Engineer: The target is the COX assembly mitochondrial protein from Agamidae: MEAKKGEECQESAERKVRKMEWNTLVVDMMKETAMKLCSEQKKAFNDCCKENGILMTFSCRKESQALKSCINGYYNDPEFVKEHETKYLMKKSQEQKPKN

The starting minibinder is: SEEEGAEEIVDRLKKAGYTTQAERFAYRFRKAIRSGNSKEAKRLILDAAAAVIEVARKGDPDDDFLVELRLDLQDLVELAEQ

Predicted starting complex, target first:
């Protein structure tokens, strides 16, 4: 609610992200950032997959659960979510050659 | 659901340029699920895992796209075990 207080009018209008955009585009942006923040868990999972080949579908579940838990921790952080909704709306406006 | 998980894998494989392989997997997996053939469904998931590993060997195995694909495969295997 108070994130970016100085832009309350702009932020209020930009918080209306369509459900389909949120479920597709905003989530993709959050996944990208969360993967970077969870790089240690990602490396552990990737190393396990390299070592186990096709058996990773059964044997790397500890590593995959650690990675998922790290990523879901960010998804459950309302400030992280709001930051990415705002970034998406601002980025989309700039990409459409803003109507000055 | 198992069909939703398979659709994610198919979409990712198509995006990587493996459209024929993805559509073949999707067709066979849907058929196996709808007929209740869990043995065939699991076999198809393992075949898909082998394909994903081959894609990772050709590209950057740390690519987030490939990481997500492997996570999706694990989720699908877990669902098929239920």
């Amino acid at each position: 609610m108070e994130a970016k207080k100085g832009e309350e009018c702009q932020e209020s209008a930009e918080r209306k992200v369509r459900k389909m955009e949120w479920n597709t585009l905003v989530v993709d942006m959050m996944k990208e950032t969360a993967m970077k923040l969870c790089s240690e868990q990602k490396k552990a999972f990737n190393d396990c997959c390299k070592e186990n080949g096709i058996l990773m579908t059964f044997s790397c579940r500890k590593e995959s659960q650690a990675l998922k838990s790290c990523i879901n921790g960010y998804y459950n952080d309302p400030e992280f979510v709001k930051e990415h909704e705002t970034k998406y709306l601002m980025k989309k406006s700039q990409e459409q050659k803003p109507k000055n | 659901s198992e069909e939703e998980g398979a659709e994610e894998i198919v979409d990712r494989l198509k995006k990587a340029g493996y459209t024929t392989q993805a559509e073949r997997f999707a067709y066979r997996f849907r058929k196996a699920i709808r007929s209740g053939n869990s043995k065939e469904a699991k076999r198809l998931i393992l075949d898909a895992a082998a394909a994903v590993i081959e894609v990772a060997r050709k590209g950057d195995p740390d690519d987030d796209f490939l990481v997500e694909l492997r996570l999706d495969l694990q989720d699908l295997v877990e669902l098929a075990e239920q």

Where do they meet?

Analyst: Mainly where binder helix 4 lies along the target's helices. There the target offers hydrophobic M35, F45 and M56, polar N46 and S64, and positive K42, R61 and K68. Binder helix 3 reaches the target's loop at G53 and I54. All structures and binding outcomes here are computed, not measured.

Engineer: Take binder substitutions K42→E + D63→E + V67→T. Only V67 has steady contacts, with target M35, K42 and F45. How would this mutant fare against the start?

Analyst: Likely better, so it becomes the reference. E63 forms a salt bridge with target K42, while T67 keeps valine's packing and hydrogen-bonds to target N46, which binder D62 releases. Threonine's shape and hydroxyl may suit this partly polar spot, though no substitution is isolated.

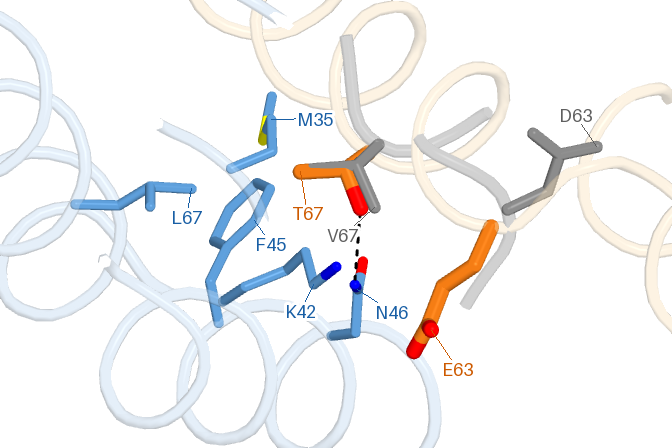
Binder V67→T and D63→E near target M35, K42, F45 and N46, with old side chains gray, new ones orange and target residues blue. Only one of the repeated predictions is pictured each time, with dashes for its possible hydrogen bonds; the text counts only contacts that most of the models share.

Engineer: Does binding get better or worse with E63→D + D64→N + T67→V + L79→V? E63 and D64 pair with target K42, T67 bonds to target N46, and L79 has no steady partner.

Analyst: Worse, most likely. D63 loses its bridge, N64 offers only a hydrogen bond, and V67 cannot bond to target N46. Binder D62 picks up bonds to both target residues, apparently too little compensation.

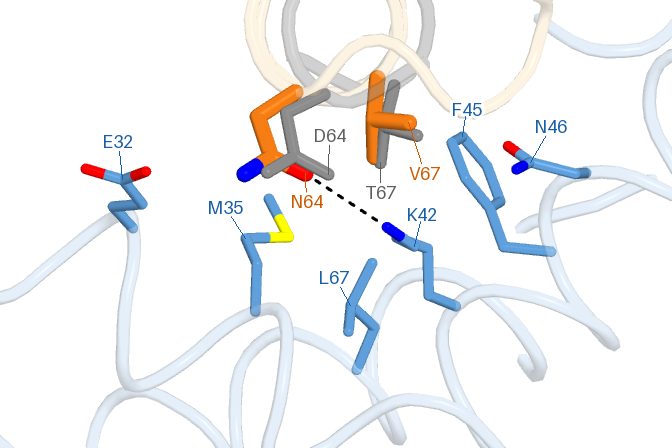
Binder T67→V and D64→N near target M35, K42, F45 and N46.

Engineer: Is R12→Y + E68→T + R70→Y worth pursuing? R12 sits near target K31, a like charge. E68 touches target K31 and M35, and R70 lies against target F45, C49 and M56 while bonding to N46.

Analyst: No, it is predicted to bind worse. The like-charge pairing goes, but T68 only grazes its partners, Y70 packs without the hydrogen bond, and binder I53 leaves the target loop. Those losses may outweigh any relief.

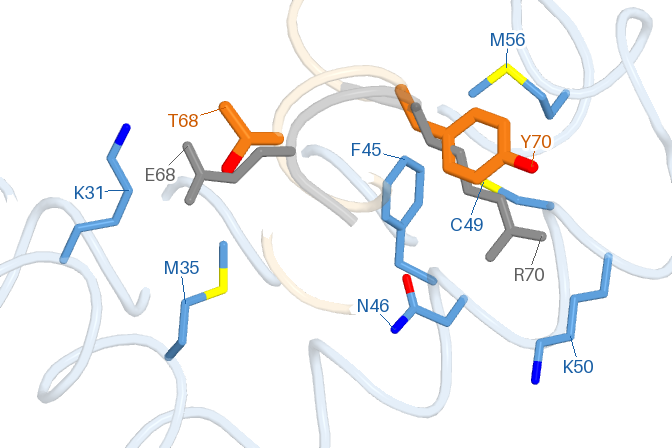
Binder R70→Y and E68→T near target K31, M35, F45 and N46.

Engineer: How would E42→F + E63→D + T67→V + E68→K fare? E42 brushes target F58, E63 bridges to target K42, T67 bonds to target N46, and E68 touches target K31 and M35.

Analyst: Likely far worse than the reference. F42 settles against target F58, but the bridge from 63 and the bond from 67 disappear. K68 keeps only target M35, and its positive charge may be unwelcome among the target's lysines.

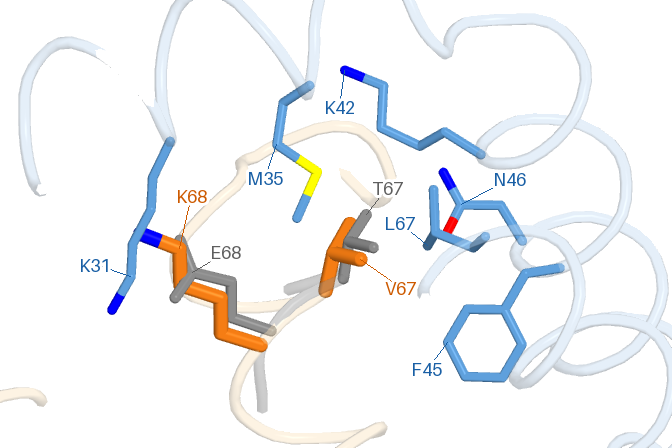
Binder T67→V and E68→K near target K31, M35, K42 and N46.

Engineer: Which way does binding go with T67→K + R70→Y + E81→Y? T67 and R70 both contact target F45 and N46, while E81 skims target F58 and R61.

Analyst: Far worse, most likely. No reliable bound arrangement emerges, so the new contacts are unknown. Plausibly, a long, positive lysine fits poorly beside target K42, and both hydrogen bonds to target N46 are put at risk.

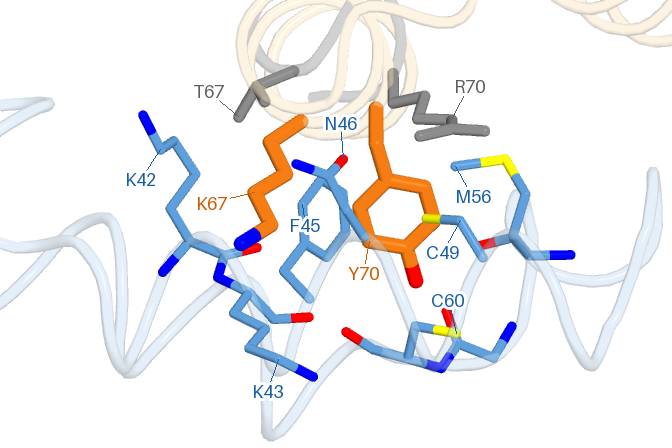
Binder T67→K and R70→Y, overlaid on the reference pose, near target K42, F45, N46 and M56.

Engineer: Is E2→L worth pursuing? E2, in helix 1, makes no lasting target contact.

Analyst: Yes, it is predicted to bind better and becomes the reference. L2 makes none either. Elsewhere, binder V52 replaces R70 against target M56, and binder Q74 trades its bond to target S64 for packing on S64 and F45. The contacts don't explain how such a remote change helps.

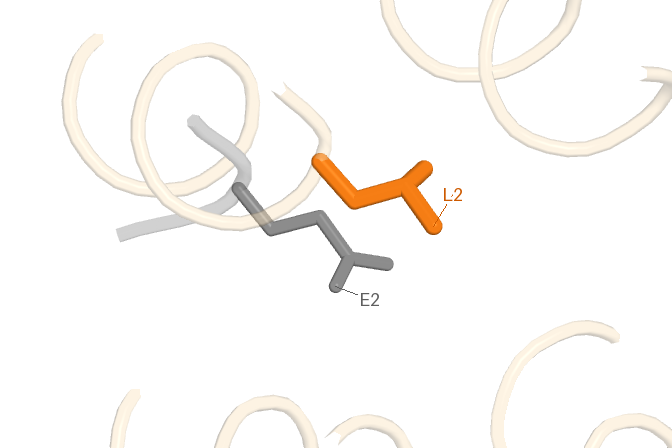
Binder E2→L, with no target residue close enough to draw.

Engineer: How would A41→I + L46→P + I53→V + Q74→F fare? A41 is off the interface, and L46 and I53 rest on the target loop. Q74 touches target F45, T57 and S64 and bonds to the backbone of M56.

Analyst: Likely better, and this is the new reference. F74 nestles among target F45, C49, M56, T57, C60, R61 and S64, and binder L73 gains target M56. V53 holds the loop, P46 grazes it, and I41 stays clear. An aromatic ring filling a largely hydrophobic pocket is a plausible cause, though the substitutions arrive together.

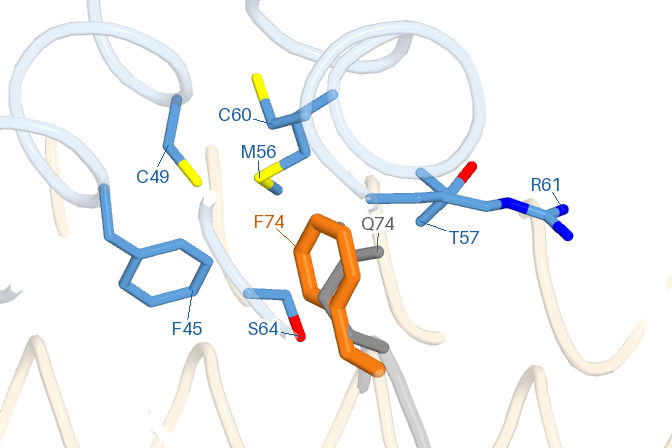
Binder Q74→F among target F45, C49, M56, T57, C60, R61 and S64.

Engineer: Does binding improve or decline with A49→N + E68→R + F74→D + V77→T? A49 skims target I54 and M56, E68 touches target M35, F74 fills that pocket, and V77 meets target T57.

Analyst: It most likely declines sharply. N49, R68 and T77 all gain hydrogen bonds, and D74 pairs with target R61 and K68. But D74 abandons the pocket's hydrophobic walls, suggesting that extra polar contacts cannot replace the ring's burial.

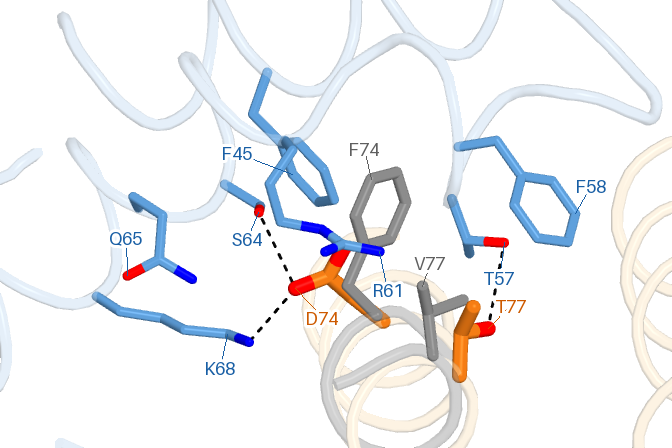
Binder F74→D and V77→T near target F45, T57, R61 and K68.

Engineer: Is V53→L + D64→A + F74→N + V77→Q worth pursuing? V53 holds the target loop, D64 contacts target M35 and K42, F74 occupies the pocket, and V77 touches target T57.

Analyst: No, predicted binding is far worse. L53 and A64 lose their partners, although Q77 adds target F58. N74 bonds to the target M56 backbone but packs only against T57 and S64. Losses at several places probably add up.

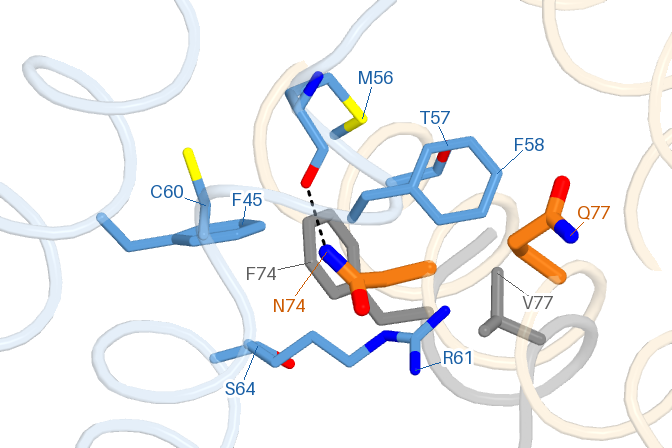
Binder F74→N and V77→Q near target M56, T57, F58 and S64.

Engineer: How would E63→D + L73→F + F74→W + E81→N fare? E63 and E81 bridge to target K42 and R61, respectively. L73 covers target M56 and T57, beside F74 in the pocket.

Analyst: Likely far worse than the reference. D63 keeps the bridge this time and F73 keeps its partners, but W74 misses target C49 and M56. N81 loses its bridge, and binder E78 swings from target Q65 and K68 to R61. Tryptophan may be too bulky to seat well.

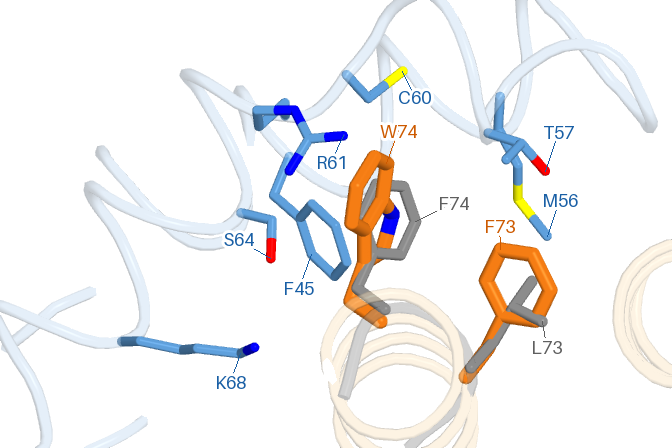
Binder F74→W and L73→F near target F45, M56, T57 and R61.

Engineer: Is binding better or worse with D64→N alone? D64 lies against target M35 and pairs with K42.

Analyst: Most likely neither, so the reference stays. N64 keeps the packing and hydrogen-bonds to target K42. The charge here seems dispensable, perhaps because binder E63 still pairs with that lysine.

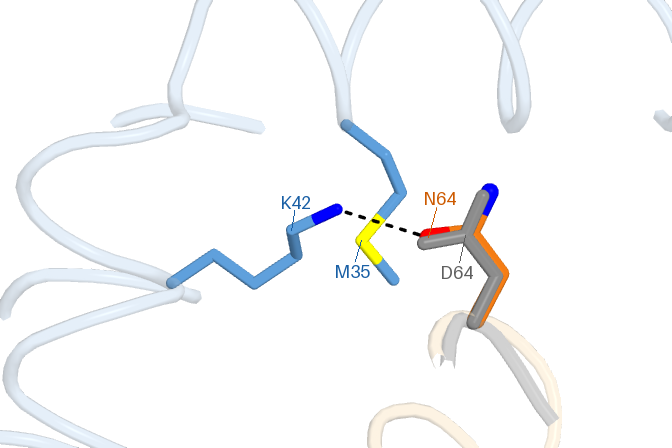
Binder D64→N beside target M35 and K42.

Engineer: Is T67→Y worth pursuing? T67 fits against target M35, K42 and F45 and bonds to N46.

Analyst: No, it is expected to bind far worse. Y67 loses target F45 and N46, binder E63 loses its bridge, and binder E68 leaves target M35. This single substitution suggests the spot is too tight for a large side chain.

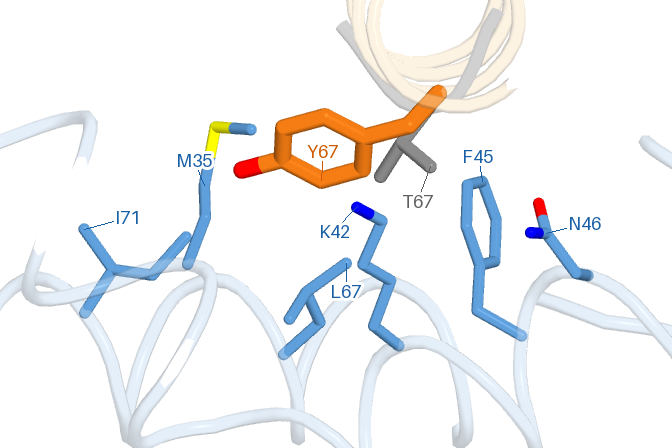
Binder T67→Y near target M35, K42, F45 and N46.

Engineer: How would V52→I fare? V52 rests against target M56.

Analyst: Likely on par with the reference, which stays. I52 has the same partner, while binder E78 drops its bond to target Q65. The extra carbon seems tolerated but adds little.

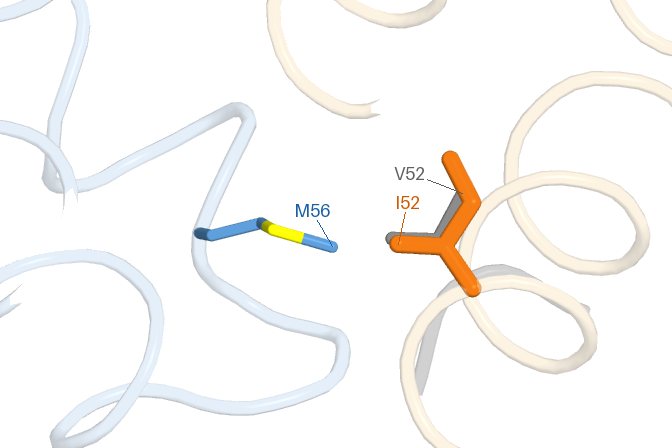
Binder V52→I beside target M56.

Engineer: Which way does binding go with P46→N + D64→V + E68→L + V77→L? P46 grazes target I54, D64 and E68 touch target M35, D64 also bridges to target K42, and V77 meets target T57.

Analyst: Worse, most likely. N46 changes little, while V64, L68 and L77 add target E32, K31 and F58, respectively. However, position 64 loses target K42, and binder V53 and L73 lose target I54 and M56. Hydrophobic groups beside charged residues may be a poor trade.

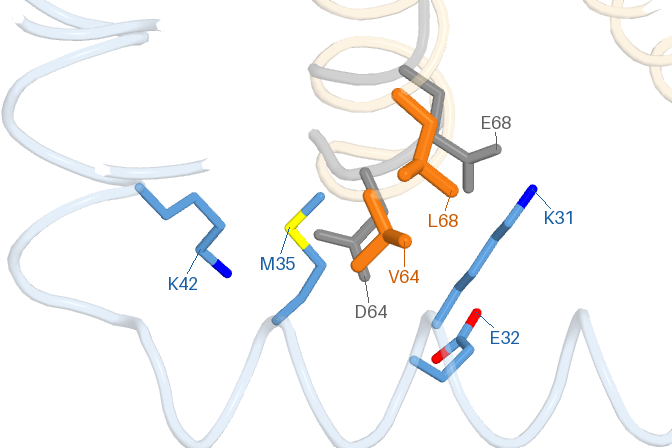
Binder D64→V and E68→L near target K31, E32, M35 and K42.

Engineer: Is E81→D worth pursuing? E81 forms a salt bridge with target R61.

Analyst: Not for binding, which is predicted to be about the same, so the reference stands. D81 keeps the bridge, suggesting that either acid can reach this flexible arginine.

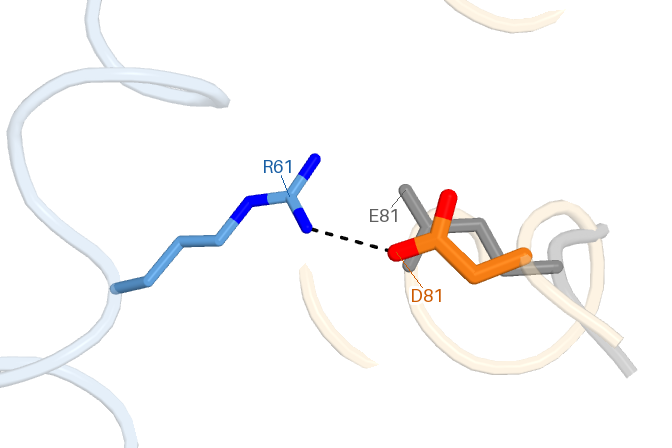
Binder E81→D beside target R61.

Engineer: How would R70→M + L73→G + F74→W fare? R70 touches target F45 and C49 and bonds to N46, L73 covers target M56 and T57, and F74 fills the pocket.

Analyst: Likely far worse than the reference. M70 packs broadly but loses the hydrogen bond, G73 loses contact, and W74 again misses target C49. Glycine may also loosen the helix, so tryptophan cannot take the blame alone.

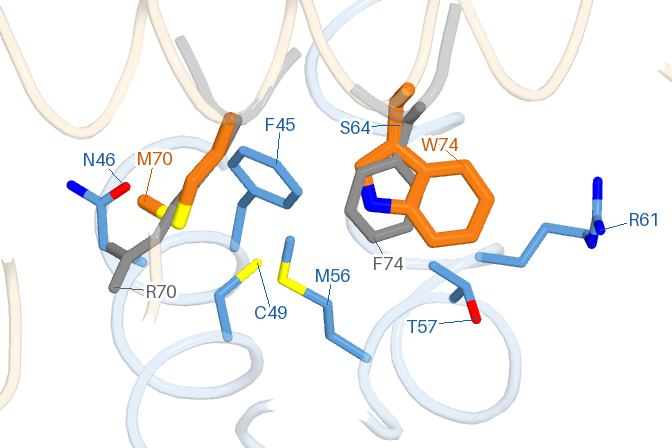
Binder F74→W and R70→M near target F45, N46, C49 and M56.

Engineer: Does binding get better or worse with just F74→V? F74 spans the pocket from target F45 and C49 to R61 and S64.

Analyst: Far worse, most likely. V74 reaches only target F45, M56 and S64, and binder V52 and L73 slip off M56. With this position isolated, hydrophobicity alone looks insufficient: the side chain apparently has to fill the space.

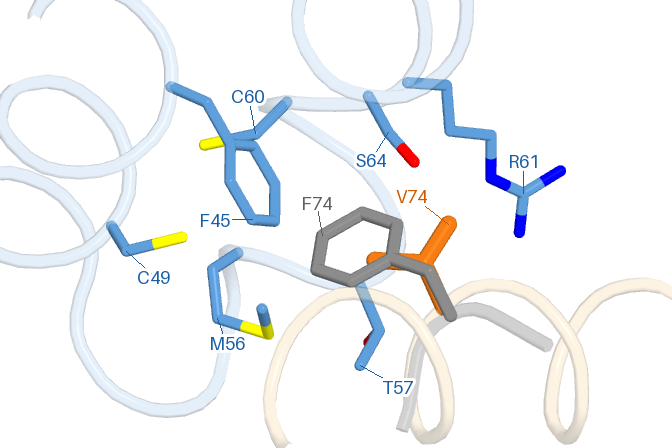
Binder F74→V among target F45, C49, M56, C60 and S64.

Engineer: Is A50→W + E68→D + L71→I + F74→L worth pursuing? A50 brushes target I54, E68 touches target M35, L71 meets target F45, L67 and K68, and F74 occupies the pocket.

Analyst: No, it is predicted to bind worse. W50 leans on target I54, D68 bridges to target K31, and I71 keeps its partners. But L74 misses target C49, R61 and S64, and binder E78 loses its bridge to target K68. Leucine probably fills the pocket only partly.

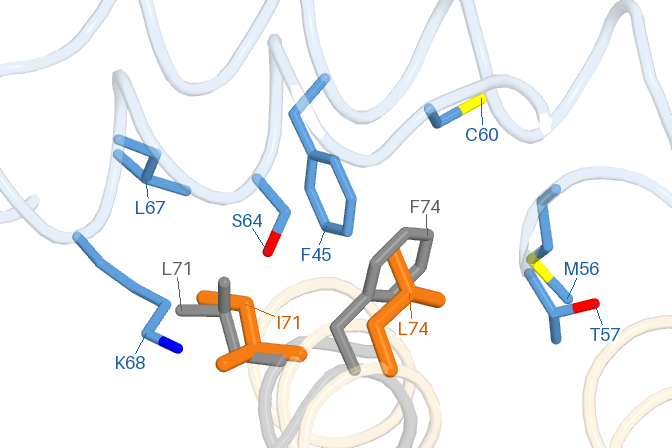
Binder F74→L and L71→I near target F45, M56, C60 and L67.

Engineer: Which design comes out best overall?

Analyst: The reference carrying E2→L + A41→I + K42→E + L46→P + I53→V + D63→E + V67→T + Q74→F. It is predicted to bind far better than the start, with a confidently modelled interface. Its sequence is: SLEEGAEEIVDRLKKAGYTTQAERFAYRFRKAIRSGNSKEIERLIPDAAAAVVEVARKGDPDEDFLTELRLDLFDLVELAEQ

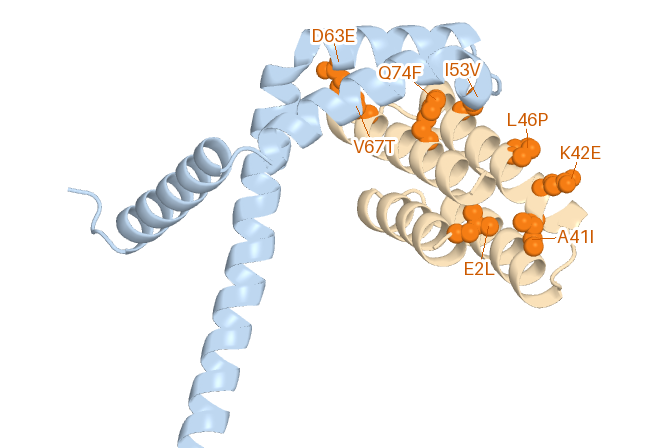
The final complex, with the target pale blue, the binder pale orange and side chains that differ from the start as orange spheres.

Engineer: So what does this target want from a binder?

Analyst: The predictions favor phenylalanine at binder position 74, filling the pocket around target F45, C49, M56 and C60. They favor a small side chain at 67, with threonine adding a bond to target N46, and arginine at 70 sharing that partner. Aliphatic residues at 52, 53, 71, 73 and 77 supply the surrounding packing, and acids at 63, 75, 78 and 81 meet target K42, K68 and R61. Position 64 accepts aspartate or asparagine, 81 either acid, and 52 valine or isoleucine. Leucine at 2 is favored for unclear reasons.

The predictions argue against shrinking 74 or putting tyrosine at 67. With less certainty, since other substitutions accompany them, they also disfavor polar residues or tryptophan at 74, positive charges at 67 or 68, and hydrophobic replacements for the acids near the target's lysines.